Side-chain substitutions in a minibinder against a Tox-URI2 domain

The target was a Tox-URI2 domain-containing protein from Bacillales, with this sequence: MVIVRRVKKVQHGYEISEKSTGDVVKTGISGQKLNKNGTSPRANSQVNRWNKKDGKDKYEAKVVKPNIPNRQKALTWESQNAQRLWDKGNSMSKHQRPRPWE

The starting design was an 86-residue minibinder: MLARFNFSRRLTEDEKRMIYDEIADEVQELLENGDFRAARRMFEAYVAELRRLGEGNESAEDLVEELEIWFASAFAEYREEARRAA

Backbone model:
Amino acid sequence: MVIVRRVKKVQHGYEISEKSTGDVVKTGISGQKLNKNGTSPRANSQVNRWNKKDGKDKYEAKVVKPNIPNRQKALTWESQNAQRLWDKGNSMSKHQRPRPWE
Amino acid sequence: MLARFNFSRRLTEDEKRMIYDEIADEVQELLENGDFRAARRMFEAYVAELRRLGEGNESAEDLVEELEIWFASAFAEYREEARRAA
Repeated sequence: MVIVRRVKKVQHGYEISEKSTGDVVKTGISGQKLNKNGTSPRANSQVNRWNKKDGKDKYEAKVVKPNIPNRQKALTWESQNAQRLWDKGNSMSKHQRPRPWE
Repeated sequence: MLARFNFSRRLTEDEKRMIYDEIADEVQELLENGDFRAARRMFEAYVAELRRLGEGNESAEDLVEELEIWFASAFAEYREEARRAA
């Protein structure tokens, strides 16, 4: 199946980190509209799932790049941001793709 | 809509993001408009289809769980907002 993406849908970029250390475990993108408080529904859901699994308030999410014009630019940003976070020494321990440092 | 994805193997991260965003966008629009019964019906129909197509597929099962956690929170938040505005 050939996937053709609508290019006009605004995206945002987020990071999920461990609260106690500030270590970033994942970066991601979503086309979902941001909540009124500026948080990402996608990232919040992932944090809620992981915190539930670990039984404690371990992770938090942050929108770090709102208003990315389209998905193609968001994917490029995600790859660049993943590399940047890795280069700064973050674990990226829950980040699956893209992993440009490998 | 979901039939265009291949559930006989692990979904890629991109496929999971596409499925999630498509479902959540349509449901969230109904929630924003205050159409709570339609939002729940649509969400439940999508999850039922995703469960059927993704039976035994761990990545699809993970996606369902993420969507259910999102919907429970979103539904409650939009209903409370609507109650306060009334």

The site on the target was rich in basic and polar side chains. The binder's first helix ran past the target's strand residues Ile29 and Ser30 and the loop from Gly31 to Lys33, also reaching Lys9, Arg42, Arg71 and Glu78. Its third helix lay against the target helix carrying Arg42, Ser45, Asn48 and Arg49.

Every structure and outcome described here came from computation, and none was checked by experiment. Each variant was built on the template, meaning the best design up to that point, and compared with it.

Changing the binder's glutamine 28 to arginine decreased predicted affinity. In the first helix, Gln28 had hydrogen bonded to the target's Gln32. The variant had no reliable modelled pose, so its contacts were unknown, but a longer, positive side chain may have been a poor match near the target's Lys33.

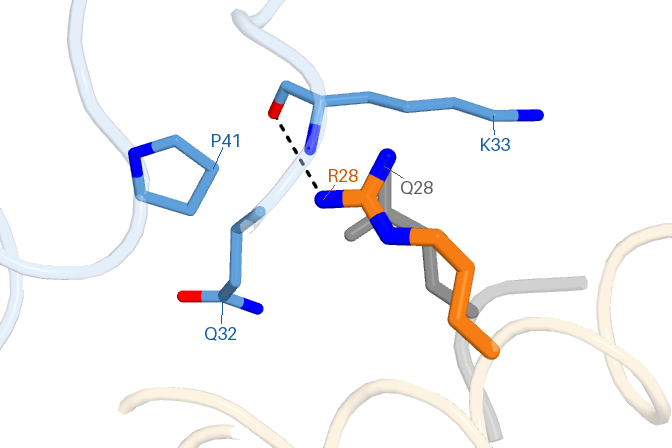
Glutamine 28 to arginine is shown with target Gln32, Lys33 and Pro41, with the old side chain in gray, the new one in orange and target residues in blue. In every panel, a dashed line is a polar contact in that particular model; only those that persist from model to model count as bonds in the text.

Tyrosine 20 to phenylalanine, together with aspartate 62 to glutamate, left predicted affinity about the same. In the first helix, Tyr20 had rested against the target's Arg42, and Phe20 kept that contact while also touching Ser45. In the third helix, Glu62 still lay against the target's Arg49 but lacked the salt bridge that Asp62 had made. Small gains and losses may have cancelled, and the template stayed as it was.

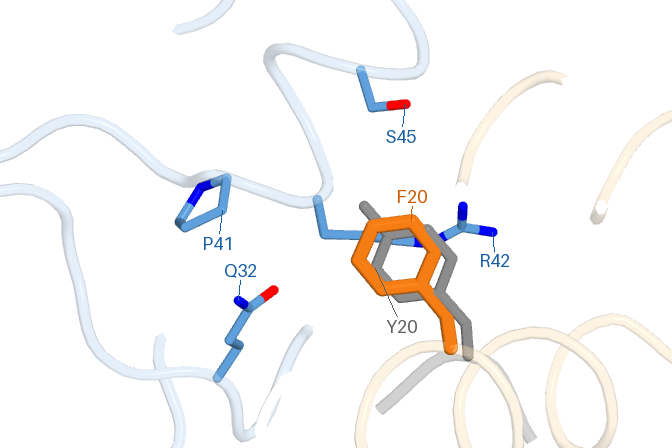
Tyrosine 20 to phenylalanine is shown with target Gln32, Pro41, Arg42 and Ser45.

The calculation disfavored glutamate 65 to lysine combined with glutamate 66 to arginine. Both positions were in the third helix, where Glu65 had leaned on the target's Arg49. Glu66 had formed a salt bridge with target Arg42 and a hydrogen bond, involving backbone, with Ser45. The variant could not be placed with confidence. Reversing two charges beside the target's arginines probably turned attraction into repulsion.

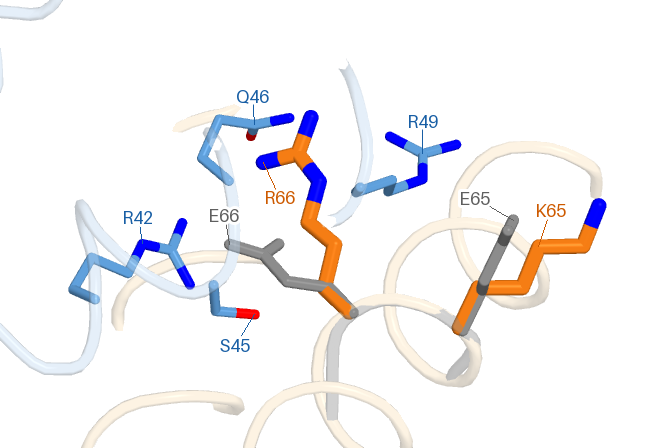
Glutamate 66 to arginine and glutamate 65 to lysine are laid onto the template's pose, with target Arg42, Ser45, Gln46 and Arg49.

Glutamate 13 to aspartate with glutamate 66 to arginine was computed to be unfavorable. Glu13, in the first helix, had only grazed the target's Gln96, and aspartate preserved its charge. Arginine at 66 removed the acidic partner of target Arg42. That looked like the harsher substitution, but the pose was uncertain and the two effects could not be separated.

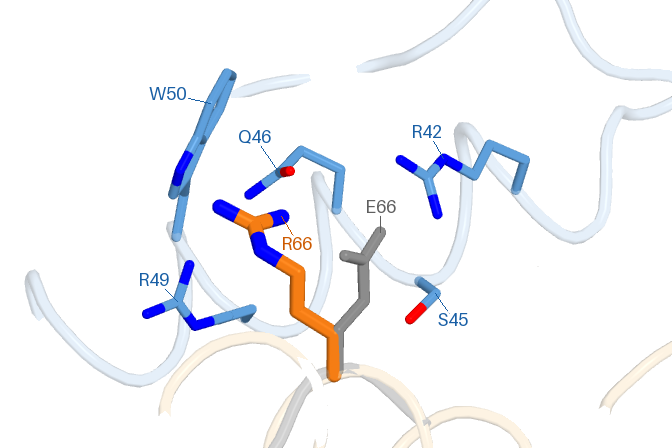
Glutamate 66 to arginine is laid onto the template's pose, with target Arg42, Ser45, Gln46, Arg49 and Trp50.

Pairing aspartate 62 to glutamate with isoleucine 69 to leucine made little difference to the calculation. Glu62 again touched the target's Arg49 without a salt bridge. Leu69, in the third helix, covered target Asn48 and Arg49 just as Ile69 had, suggesting that either aliphatic shape could lie along those side chains. Neither substitution was kept.

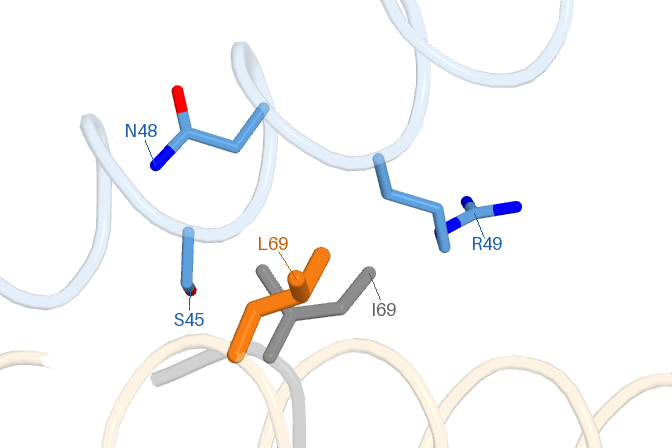
Isoleucine 69 to leucine is shown with target Ser45, Asn48 and Arg49.

Predicted affinity fell with aspartate 14 to valine plus tyrosine 20 to isoleucine. In the first helix, Asp14 had made a salt bridge with the target's Arg71, and the Tyr20 ring had lain against Arg42. No dependable pose emerged. Valine cannot form an ion pair and isoleucine offers no flat face to an arginine, so either could have contributed. Both also branch at the beta carbon, which tends to suit helices poorly.

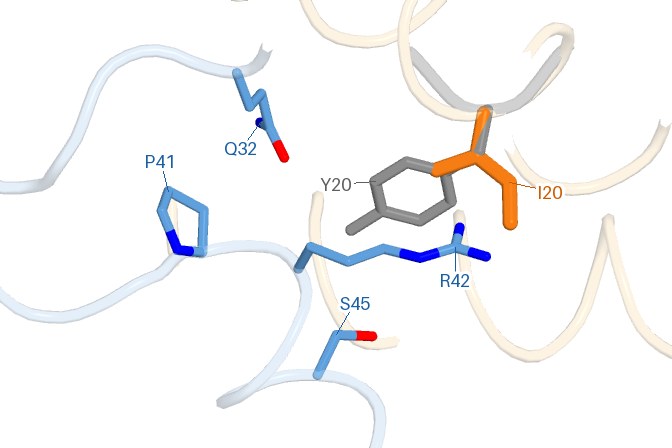
Tyrosine 20 to isoleucine is laid onto the template's pose, with target Gln32, Pro41, Arg42 and Ser45.

Glutamate 13 to arginine alongside aspartate 14 to alanine was disfavored by the calculation. The pair removed the acid that had bridged to the target's Arg71 and put a positive charge where Glu13 had brushed target Gln96, next to Arg97. Losing two negative charges on this basic surface was a plausible cause, although the model was too uncertain to confirm it.

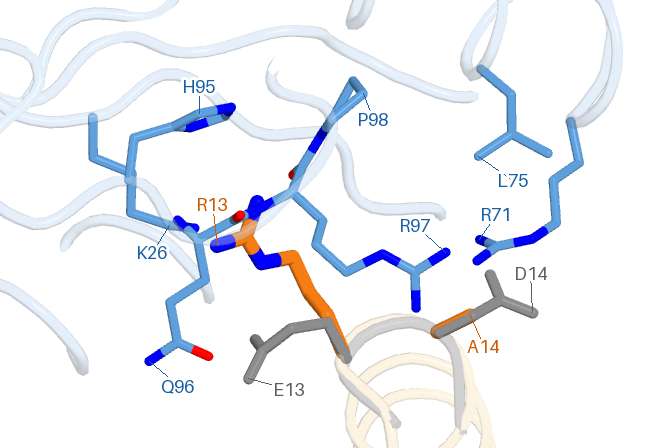
Glutamate 13 to arginine and aspartate 14 to alanine are laid onto the template's pose, with target Lys26, Arg71, Leu75, His95, Gln96, Arg97 and Pro98.

On its own, glutamate 66 to valine lowered predicted affinity. Valine could not replace the salt bridge to the target's Arg42, and the complex no longer had a trustworthy pose. This single substitution showed that position 66 mattered to the prediction even without a charge reversal, probably because a long, acidic side chain suited the target's arginines.

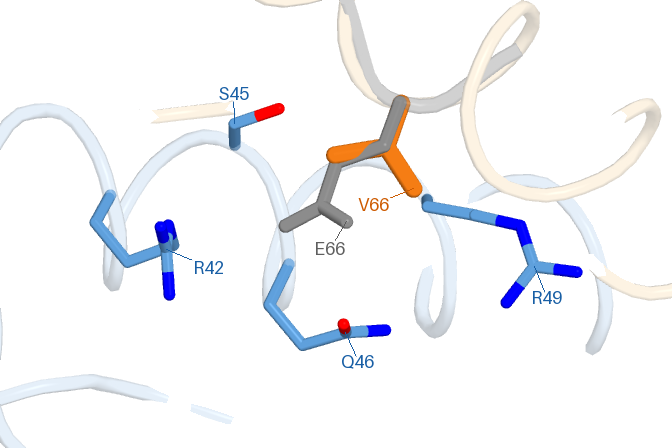
Glutamate 66 to valine is shown with target Arg42, Ser45, Gln46 and Arg49.

A variant carrying glutamate 13 to valine and glutamate 65 to aspartate was computed to be unfavorable. Glu13 had scarcely reached the target's Gln96, and Glu65 had rested on Arg49 without a salt bridge. The new pose was unreliable, and these modest contacts did not readily explain the result. Both replacements generally favor helices less than glutamate does, which may have played a part.

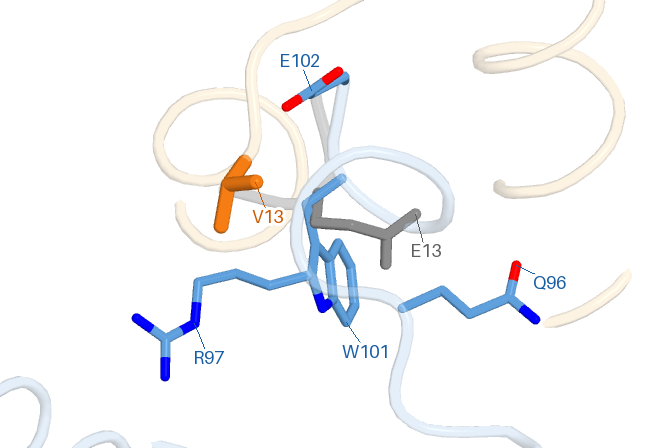
Glutamate 13 to valine is shown with target Gln96, Arg97, Trp101 and Glu102.

Glutamate 65 to tryptophan with glutamate 66 to tyrosine decreased predicted affinity. Aromatic rings can stack on arginines, but here they replaced two acids facing the target's Arg49 and Arg42, and the calculation found no convincing arrangement. As with the other replacements of Glu66, the lost salt bridge was a likely contributor. The added bulk may also have been hard to accommodate.

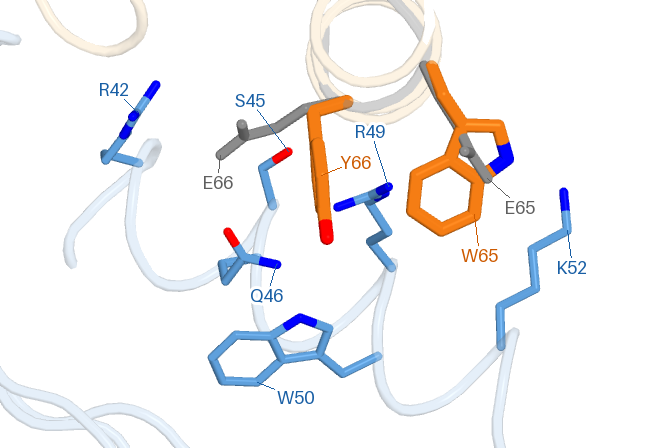
Glutamate 66 to tyrosine and glutamate 65 to tryptophan are laid onto the template's pose, with target Arg42, Ser45, Gln46, Arg49, Trp50 and Lys52.

Lysine 16 to glutamine increased predicted affinity. In the first helix, both the old and new side chains made only glancing contact with the target's Arg42 and Gln96, so direct contacts did not account for the gain. Removing a positive charge near Arg42 may have eased repulsion. This variant became the template.

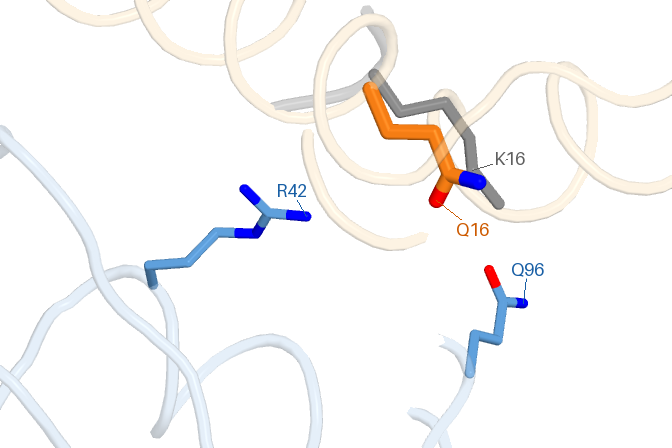
Lysine 16 to glutamine is shown with target Arg42 and Gln96.

Arginine 17 to serine, combined with tyrosine 20 to phenylalanine, was strongly favored by the calculation. In the first helix, Arg17 had lain against the target's Ile29 and formed a salt bridge with Glu78, but it also sat close to the positive Arg71. The much smaller Ser17 hydrogen bonded to Arg71 and to the backbone of Ile29. Tyr20 in this template had hydrogen bonded to target Gln32 and touched Gln32 and Arg42. Phe20 gave up the hydrogen bond, kept both contacts and added Ser45.

Nearby, the binder's Glu13 gained a backbone-to-backbone hydrogen bond with target Arg97, though it also came near the like-charged Glu78. The binder's Asp14 gained a hydrogen bond, involving backbone, with Arg71. A small, neutral residue at 17 may have let the helix settle more closely, but neither substitution was tested alone. Both were carried into the new template.

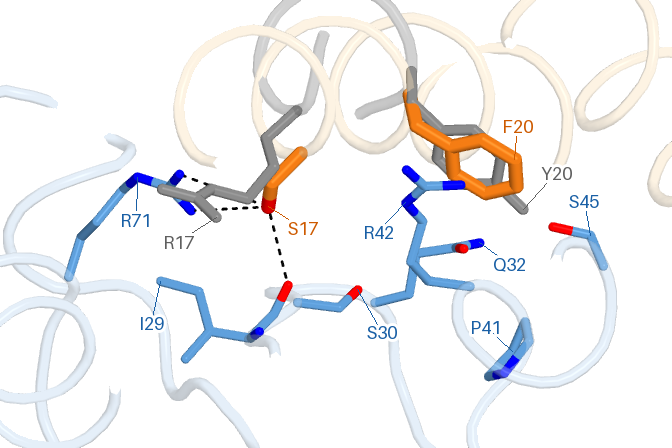
Arginine 17 to serine and tyrosine 20 to phenylalanine are shown with target Ile29, Ser30, Gln32, Pro41, Arg42, Ser45 and Arg71.

Tryptophan 70 to tyrosine caused a large decrease in predicted affinity. Trp70, in the third helix, had only skimmed the target's Gln32, Pro41 and Ser45, and the variant gave no credible pose. Such light contacts did not explain so large a loss. The bigger ring may have supported the packing of the binder's own helices, and it stayed in the template.

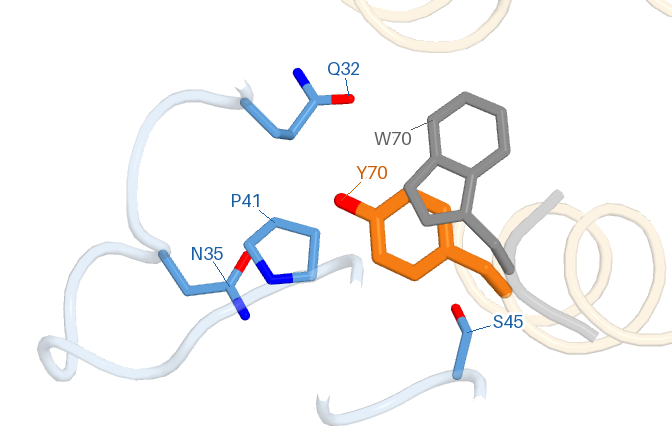
Tryptophan 70 to tyrosine is shown with target Gln32, Asn35, Pro41 and Ser45.

Predicted affinity rose sharply with arginine 10 to proline plus phenylalanine 20 to tryptophan. Position 10 lay in the loop before the first helix, and its backbone hydrogen bond with the target's Arg97 survived the substitution. Proline removed a positive charge near that arginine and may have stiffened the loop. Trp20 kept the contacts of Phe20 with target Arg42 and Ser45 and formed a hydrogen bond to Gln32, as an indole can and a phenyl ring cannot. The binder's Asp21 also came to rest against target Gly31. The gain could not be divided between the two substitutions, and both entered the template.

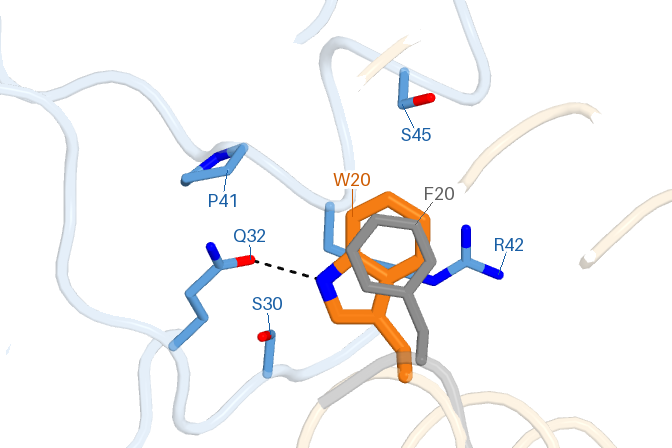
Phenylalanine 20 to tryptophan is shown with target Ser30, Gln32, Pro41, Arg42 and Ser45.

Glutamate 13 to asparagine left predicted affinity essentially unchanged. By now Glu13 formed a salt bridge with the target's Lys26 and lay along His95, Gln96 and Arg97, while remaining near the negative Glu78. Asn13 lost the salt bridge and some packing, but it avoided the like-charge pairing and hydrogen bonded to His95. It kept the hydrogen bonds to the backbones of Gln96 and Arg97, and the binder's Gln16 gained one to target Arg42. The exchanges apparently balanced, and the template retained Glu13.

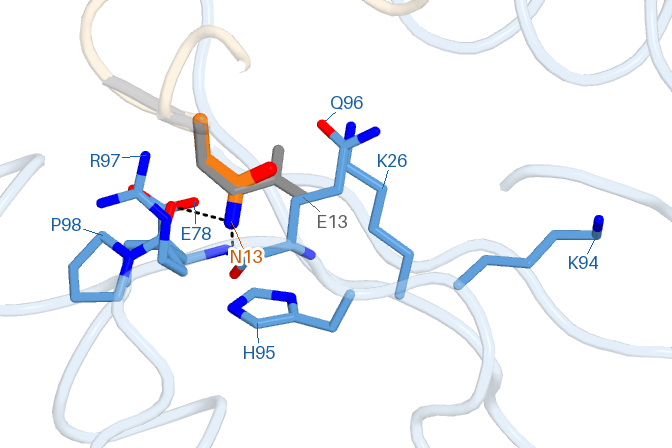
Glutamate 13 to asparagine is shown with target Lys26, Glu78, Lys94, His95, Gln96, Arg97 and Pro98.

Glutamine 28 to phenylalanine was computed to be unfavorable. The ring lay against the target's Lys33, but the hydrogen bond from Gln28 to target Gln32 was gone. Since arginine had also been disfavored here, the position seemed to suit a neutral amide able to pair with Gln32. The substitution was not kept.

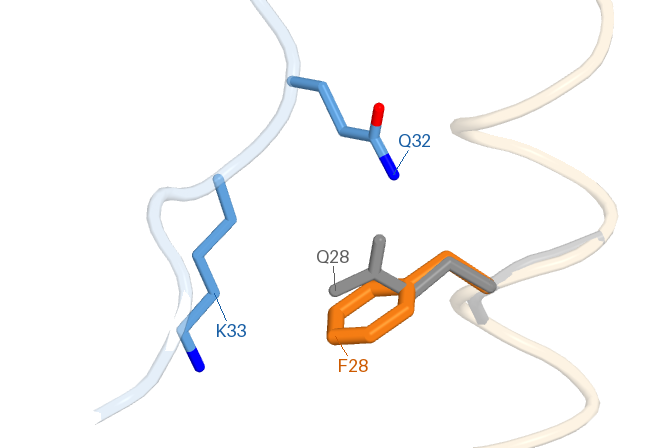
Glutamine 28 to phenylalanine is shown with target Gln32 and Lys33.

The best design overall carried arginine 10 to proline, lysine 16 to glutamine, arginine 17 to serine and tyrosine 20 to tryptophan. Its interface was modelled with confidence, and the calculation favored it greatly over the starting design.

Its sequence was: MLARFNFSRPLTEDEQSMIWDEIADEVQELLENGDFRAARRMFEAYVAELRRLGEGNESAEDLVEELEIWFASAFAEYREEARRAA

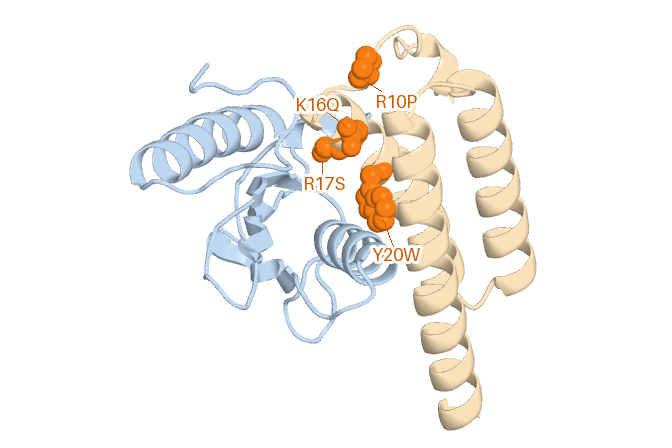
The whole final complex is shown with the target in pale blue, the binder in pale orange and the side chains that differ from the start as orange spheres.

Against this basic site, the predictions favored a binder that kept its well-placed acids and shed nearby positive charges. Every improved variant removed a lysine or arginine, at 10, 16 or 17. The preferred first helix had glutamine at 16, hydrogen bonded to target Gln96 in the final model, and a small polar residue at 17 reaching target Ile29 and Arg71. It also had a large aromatic at 20, lying on target Arg42 and Ser45 and bonding to Gln32, with glutamine at 28 as a second partner for Gln32. The choices at 10, 17 and 20 were supported only in pairs.

In the third helix, the predictions favored glutamate at 66, bridging to target Arg42 and Arg49, and tryptophan at 70. The binder's Asp21, Asp25, Glu32 and Glu81 contacted target Ser30, Lys9, Lys33 and Lys36 respectively, but were never varied. There appeared to be some latitude for asparagine at 13, glutamate at 62 and leucine at 69. The calculations argued against replacing Glu66, Gln28 or Trp70 and, less directly, against disturbing Asp14 or Glu65 or adding positive charge opposite the target's arginines.